The starting design was a nanobody (VHH) against the thioredoxin-like protein YdfQ from Prolixibacter.

Target sequence, possibly one domain of the protein: MHFEELVETEALVLLYFTGPNCSVCHVLRPKVEALVQSEFPKVAFRAVSVDQEPELAASFSVFTVPTVIFFAEGKETFRKVRAFSLDELQGDMSRIYRFFED

Starting nanobody: QVQLVESGGGPVEAGGSLRLSCAASGRTDNTAYMAWFRQAPGKEREFLSVLNFLFDETSIADSVKGRFTMSRDPAKITVYLQMNGLKPEDTAVYYCAAGKGGRNRFPRLPEDYADWGQGTQVTVSS

All structures and binding effects here were predicted by a model, and none was measured. Numbering runs sequentially along each chain rather than by an antibody scheme, and residues belong to the binder unless marked as the target's.

All three CDR loops reached the target. A32 in CDR1 and L54 in CDR2 covered a hydrophobic helical patch formed by target I96, F99 and F100. F55 in CDR2 lay across target strand residues A72, K75 and T77, while E57 formed a salt bridge with target K75. Y33, N52 and the G102 backbone hydrogen-bonded to target E73. In CDR3, G101 made a backbone-to-backbone hydrogen bond with target F99, K100 lay against target E101 and D102, R103 paired with target E10, and R105 rested against target E73 and K75. This design was the first reference, the running best against which each variant was compared.

## Variant 1

A32L in CDR1 ranked higher and became the reference. Alanine had touched only target F99, whereas leucine also reached target F100, which L54 stopped contacting. R105 gained a hydrogen bond to the backbone of target E73. The longer aliphatic side chain probably covered the two aromatic rings more fully.

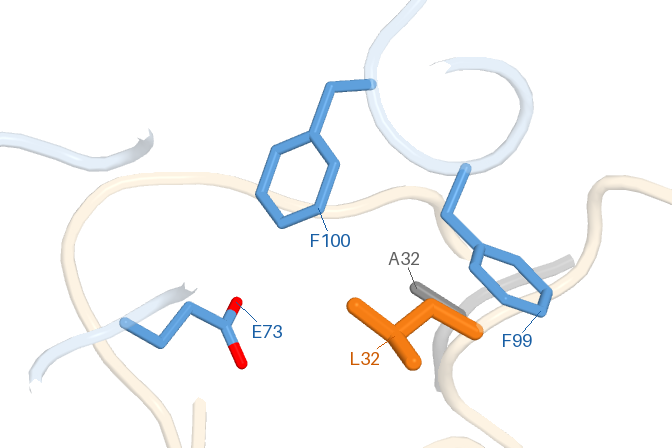
A32L beside target E73, F99 and F100, with the old side chain gray, the new one orange and target residues blue. Each close-up shows one of several predicted models, with close polar atoms joined by dashes; only those that persist from model to model count as bonds in the text.

## Variant 2

D29E+L32R+L54M+R103K ranked far lower. R32 formed a salt bridge with target E73, M54 spread over more surface, and K103 bonded to the backbone of target T9. However, the backbone hydrogen bonds from positions 29, 101 and 102 disappeared, as did the R105 bond to target E73. Arginine beside the aromatic patch may have displaced CDR3, although no change was isolated.

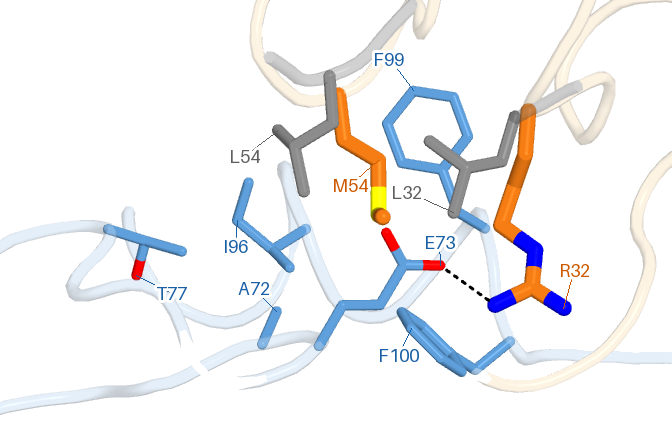
L54M and L32R with target E73, I96, F99 and F100.

## Variant 3

F55D in CDR2 was predicted to be very harmful. Aspartate traded the ring's contact with target A72, K75 and T77 for a salt bridge to that lysine. R105 lost its bond to target E73 and sat near the like charge of target K75. A charge pair apparently could not replace broad nonpolar coverage of the strands.

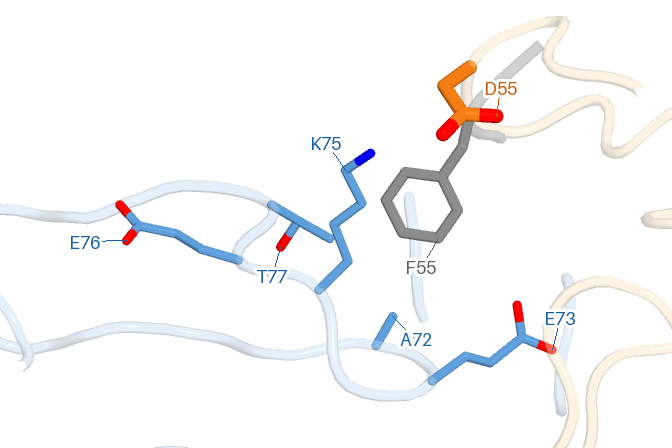
F55D with target A72, K75 and T77.

## Variant 4

D29Y in CDR1 was predicted to be harmless but no improvement, so the reference stayed. Tyrosine kept the backbone hydrogen bond to target R98 and added contact with that residue. A main-chain bond needs no particular side chain, which may explain the tolerance.

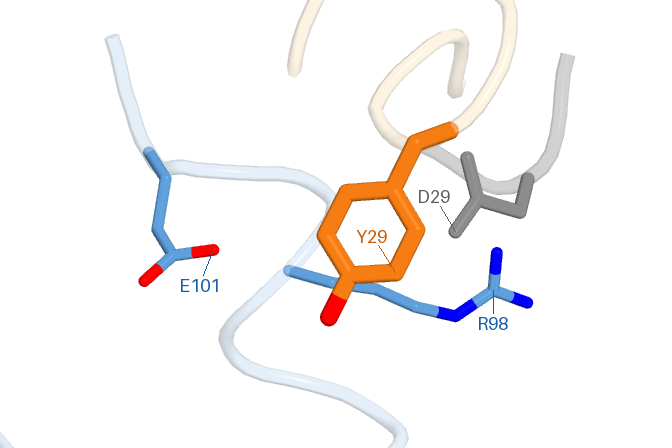
D29Y near target R98 and E101.

## Variant 5

With F55N, the design ranked lower. Asparagine only grazed target K75 and left target A72 and T77 uncovered. N52 and R105 lost their hydrogen bonds to target E73, and R105 again approached target K75. Since neutral and acidic replacements both lost ground, the missing ring was the likely common cause.

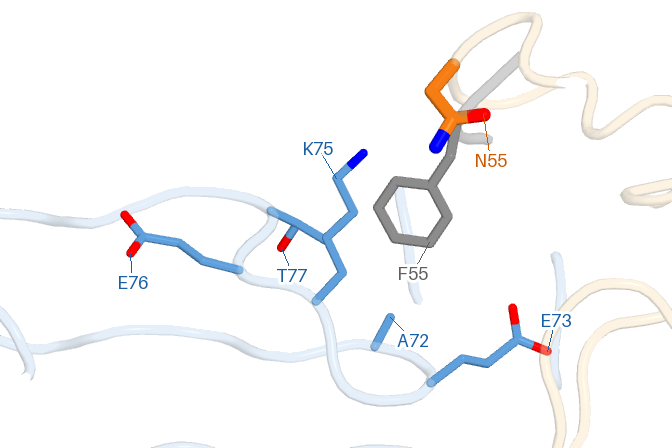
F55N with target A72, E73, K75 and T77.

## Variant 6

D29V+N30G+L32R+F55Y ranked far below the reference. The nanobody could not be placed reliably, so there were no new contacts to interpret. Both L32 on the helix and F55 on the strands had been altered. L32R had now appeared in two large losses, but never alone.

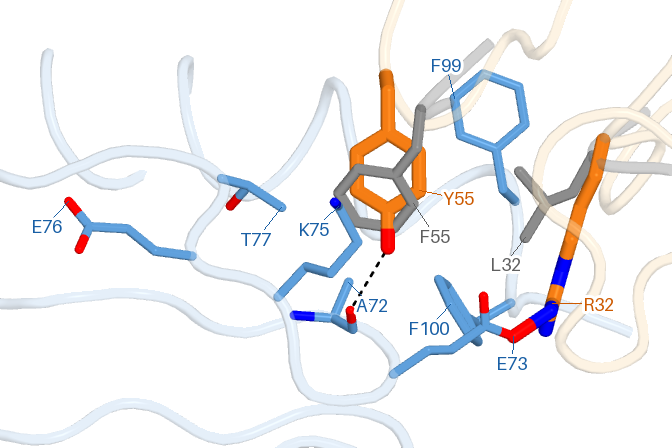
F55Y and L32R with target A72, K75, T77, F99 and F100.

## Variant 7

Y33K in CDR1 was predicted to be helpful and was carried forward with A32L. The tyrosine's hydrogen bond to target E73 became a salt bridge, while L54 lost contact with target F99. A flexible, positively charged side chain plausibly suited this acidic loop residue better than a neutral hydroxyl did.

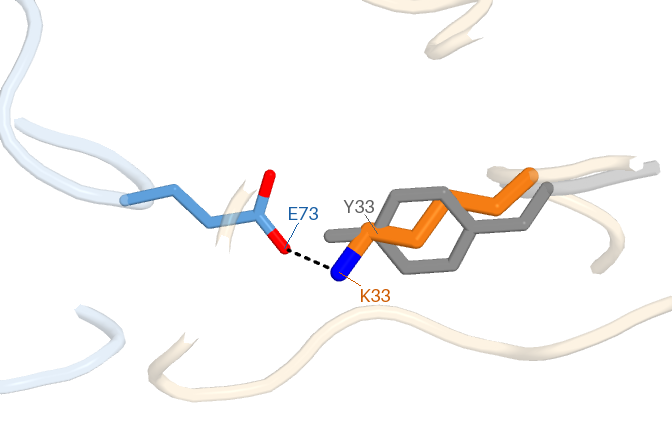
Y33K beside target E73.

## Variant 8

L32I+L54Q+G101N+G102S ranked much lower, and no dependable binding geometry emerged. In the reference, the two leucines covered the target helix and the two CDR3 glycines made backbone bonds to target F99 and E73. Glycine allows close approach and unusual backbone angles, so replacing it may have distorted the loop, though the leucine changes could also have contributed.

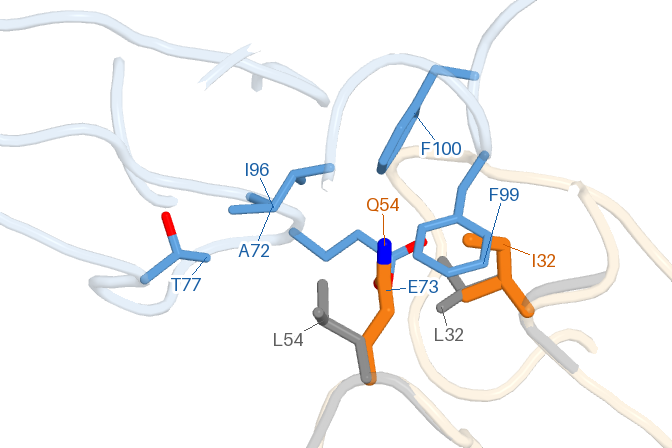
L54Q and L32I laid onto the earlier design's pose, with target I96, F99 and F100.

## Variant 9

L54T+F55Y+G101A+R105P was predicted to be strongly harmful. The complex was too uncertain to read. The original residues had engaged the target's helix, strands and E73 loop together. Proline restricts the backbone and threonine offers less nonpolar surface than leucine, but the damage could not be assigned to one change.

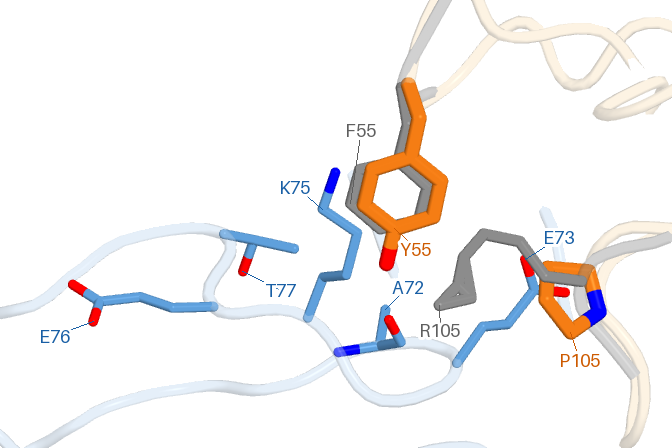
F55Y and R105P overlaid on the earlier design's pose, with target A72, E73, K75 and T77.

## Variant 10

D29Y+D56N+R103I+N104R ranked higher, and all four changes entered the reference. D29 had by then only brushed the target helix; Y29 made a backbone bond to target R98 and bonded to the backbone of target D102. Neighboring N30 gained contact with target F99 and a bond to the backbone of target E101. K100 lost its own bond there and came near the like charge of target K42.

In CDR3, I103 gave up the salt bridge with target E10 and settled against target T9. Positions 56 and 104 had little or no contact before or after. Better seating of CDR1 was a possible explanation, but D29Y alone had been neutral on an earlier reference, so the credit belonged to the set.

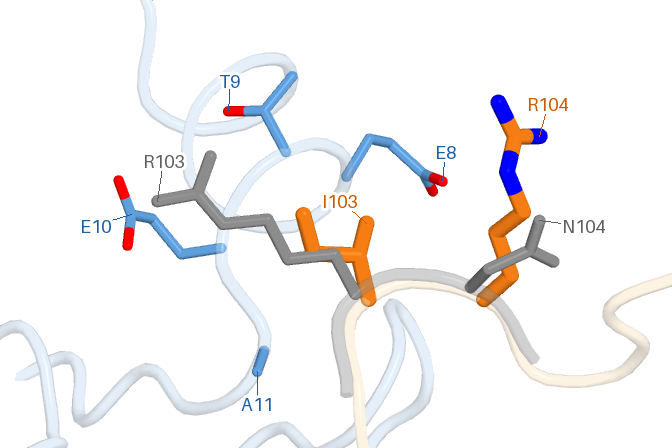
R103I and N104R with target E8, T9, E10 and A11.

## Variant 11

Y29F+F55L+I103V+R104F fell far down the ranking. Without the hydroxyl, F29 lacked the bond to target D102. L55 retained only target K75, and V103 made just glancing contact. The E57 salt bridge and the L54 contact with target I96 also went. R105 gained a salt bridge with target E8, which apparently did not offset the loosening of CDR2.

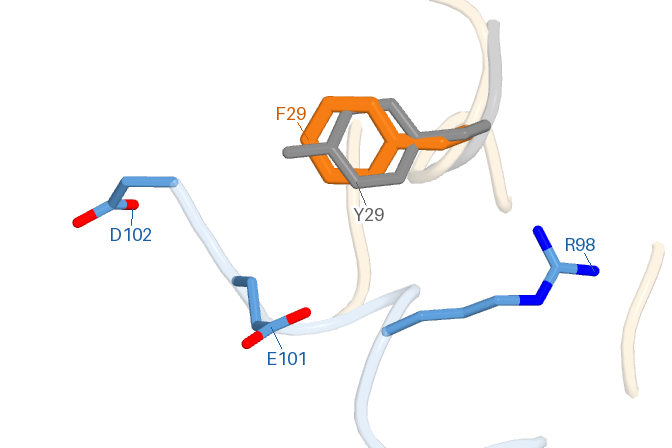
Y29F with target R98, E101 and D102.

## Variant 12

For Y29E+N30Q+L32I+G102L, the predicted harm was large. E29 lost both hydrogen bonds of the tyrosine, Q30 bonded to the target backbone but left target F99, and I32 no longer reached target F100. L102 kept the backbone bond to target E73. Thinner aromatic coverage and an added negative charge near the target's acidic end were both plausible causes.

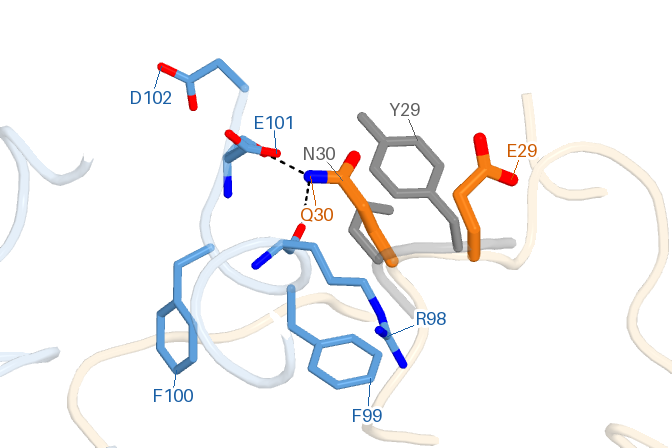
N30Q and Y29E beside target R98 through D102.

## Variant 13

L32I+N52K+F55N+K100V ranked far lower and yielded no trustworthy placement. The changes replaced both main hydrophobic anchors, a hydrogen-bond partner of target E73, and the lysine paired with target D102. F55N had already been unfavorable alone, but the shares of the others remained unknown.

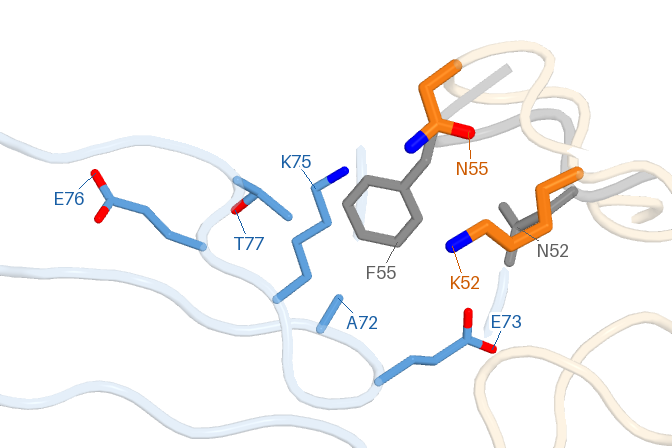
F55N and N52K superimposed on the earlier design's pose, with target A72, E73, K75 and T77.

## Variant 14

T31L in CDR1 ranked about level with the reference and was not kept. Threonine and leucine alike only skimmed target F99. Extra hydrophobic bulk probably had nothing to lie against here, even directly beside L32.

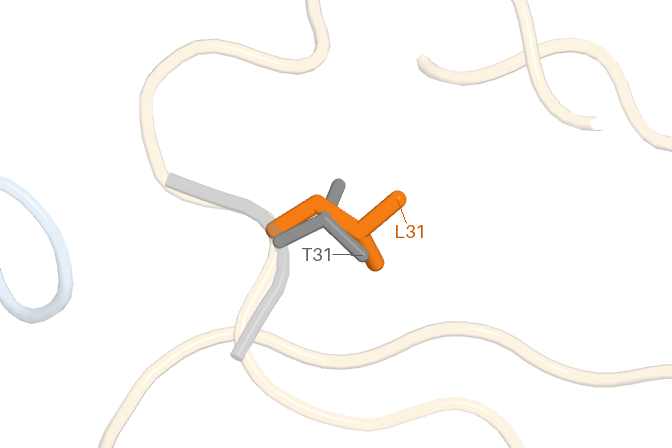
T31L, with no target residue close enough to be drawn.

## Variant 15

L32I+F55W+G101D+I103F was predicted to do substantial harm. The binding arrangement was unresolved, so contacts could not explain the result. Larger side chains at positions that had met the target's strands, F99 and T9 may have crowded the interface.

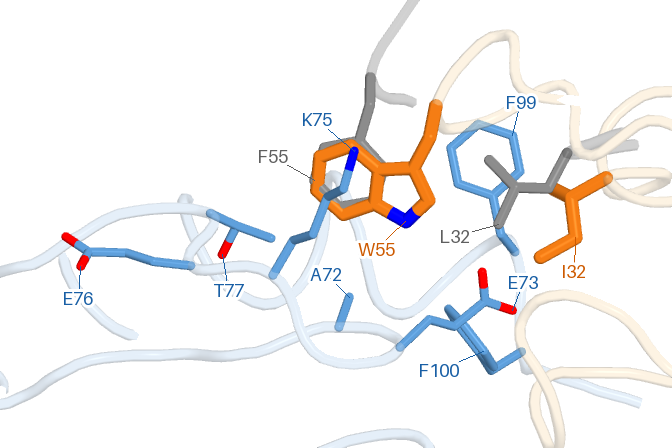
F55W and L32I with target A72, K75, T77, F99 and F100.

## Variant 16

N30D+T31I+K33N+K100T ranked much lower. Replacing the two lysines removed the salt bridges to target E73 and D102, and D30 kept only faint contact with target F99 and E101. L54 regained target F99. Together, the changes made the binder more negative opposite acidic target residues, a likely reason for the drop.

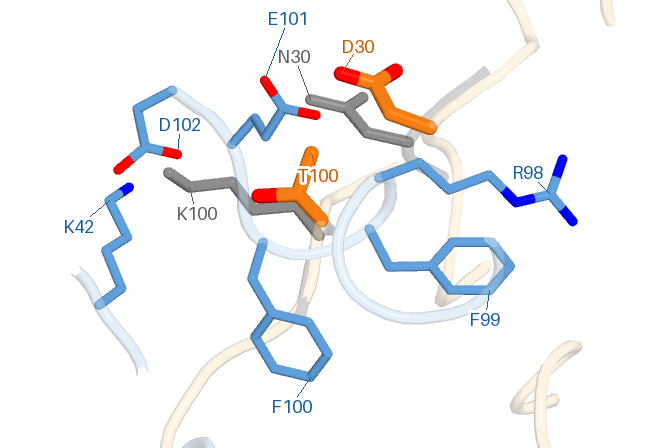
N30D and K100T with target K42, F99, E101 and D102.

## Variant 17

L54M+F55Y+E57D+R105Q was predicted to be harmful. M54 reached target A72 and F100 as well as I96, and Y55 and Q105 bonded to the target backbone. However, Y55 lost target T77, Q105 lost target K75, and the shorter D57 made no salt bridge. The weaker hold on the strands may have outweighed the additions.

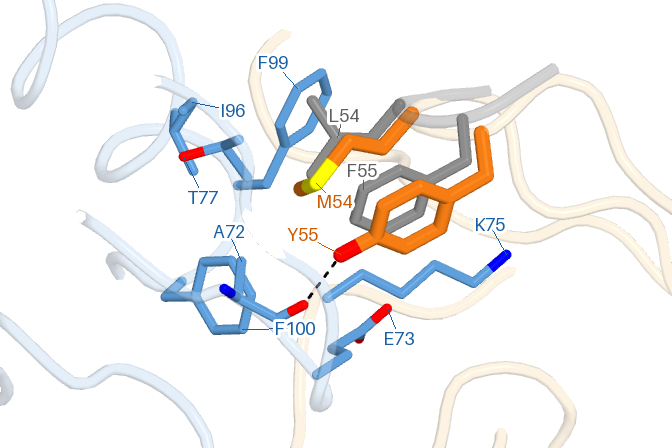
F55Y and L54M with target A72, K75, T77, I96 and F100.

## Variant 18

G101S in CDR3 ranked far lower on its own. Serine still bonded to the backbone of target F99 and added contact with target F100. In CDR1, though, Y29 lost its bond to target R98, and N30 lost both target F99 and E101. Even a small side chain here seemed to shift the target helix relative to that neighboring loop.

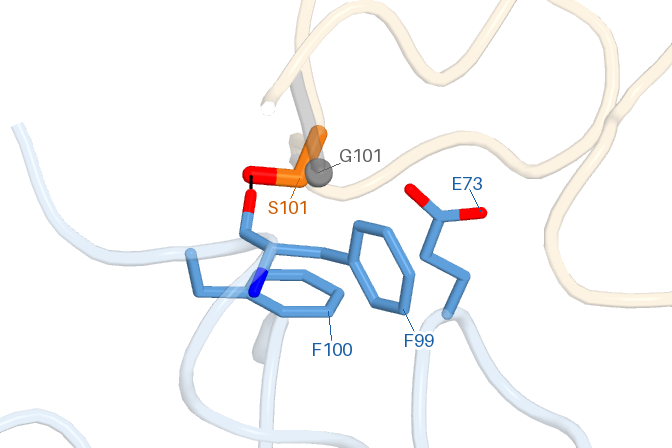
G101S with target E73, F99 and F100.

## Variant 19

L32F was predicted to be very harmful. Phenylalanine kept target F99 and F100 and also touched target E73, so lost contacts did not explain the outcome. The rigid ring may have been too large for the space or may have crowded the glutamate.

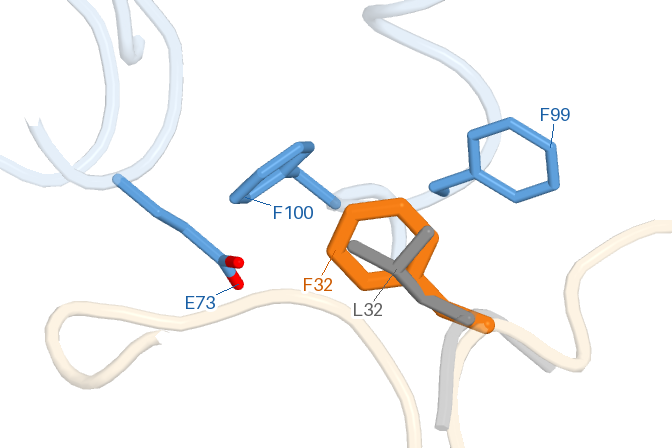
L32F beside target E73, F99 and F100.

## The final design and its interface

Variant 10 was the best design overall. It carried D29Y+A32L+Y33K+D56N+R103I+N104R, ranked far higher than the start, and had a confidently predicted interface.

Final nanobody: QVQLVESGGGPVEAGGSLRLSCAASGRTYNTLKMAWFRQAPGKEREFLSVLNFLFNETSIADSVKGRFTMSRDPAKITVYLQMNGLKPEDTAVYYCAAGKGGIRRFPRLPEDYADWGQGTQVTVSS

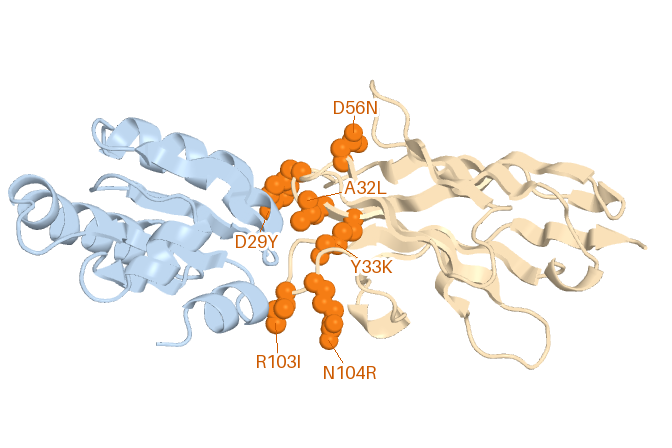
The final complex, with the target pale blue, the binder pale orange and side chains that differ from the start as orange spheres.

The predictions favored two hydrophobic anchors: leucine at 32 against target F99 and F100, and phenylalanine at 55 across target A72, K75 and T77. Around target E73 they favored lysine at 33, supported by hydrogen bonds from N52 and the G102 backbone. At 101, where the two backbones met, glycine was strongly preferred to serine.

The best design also retained L54 against target I96, E57 opposite target K75, and K100 opposite target D102. These positions were changed only in combinations, so their individual importance was less certain. Likewise, Y29, N56, I103 and R104 were predicted to help only as a group.

The predictions argued against an aromatic ring at 32, small polar residues at 55, a side chain at 101 and, more tentatively, removing positive charge opposite the target's acidic residues. New contacts generally did not raise the ranking when they came at the cost of the anchors or the close backbone fit.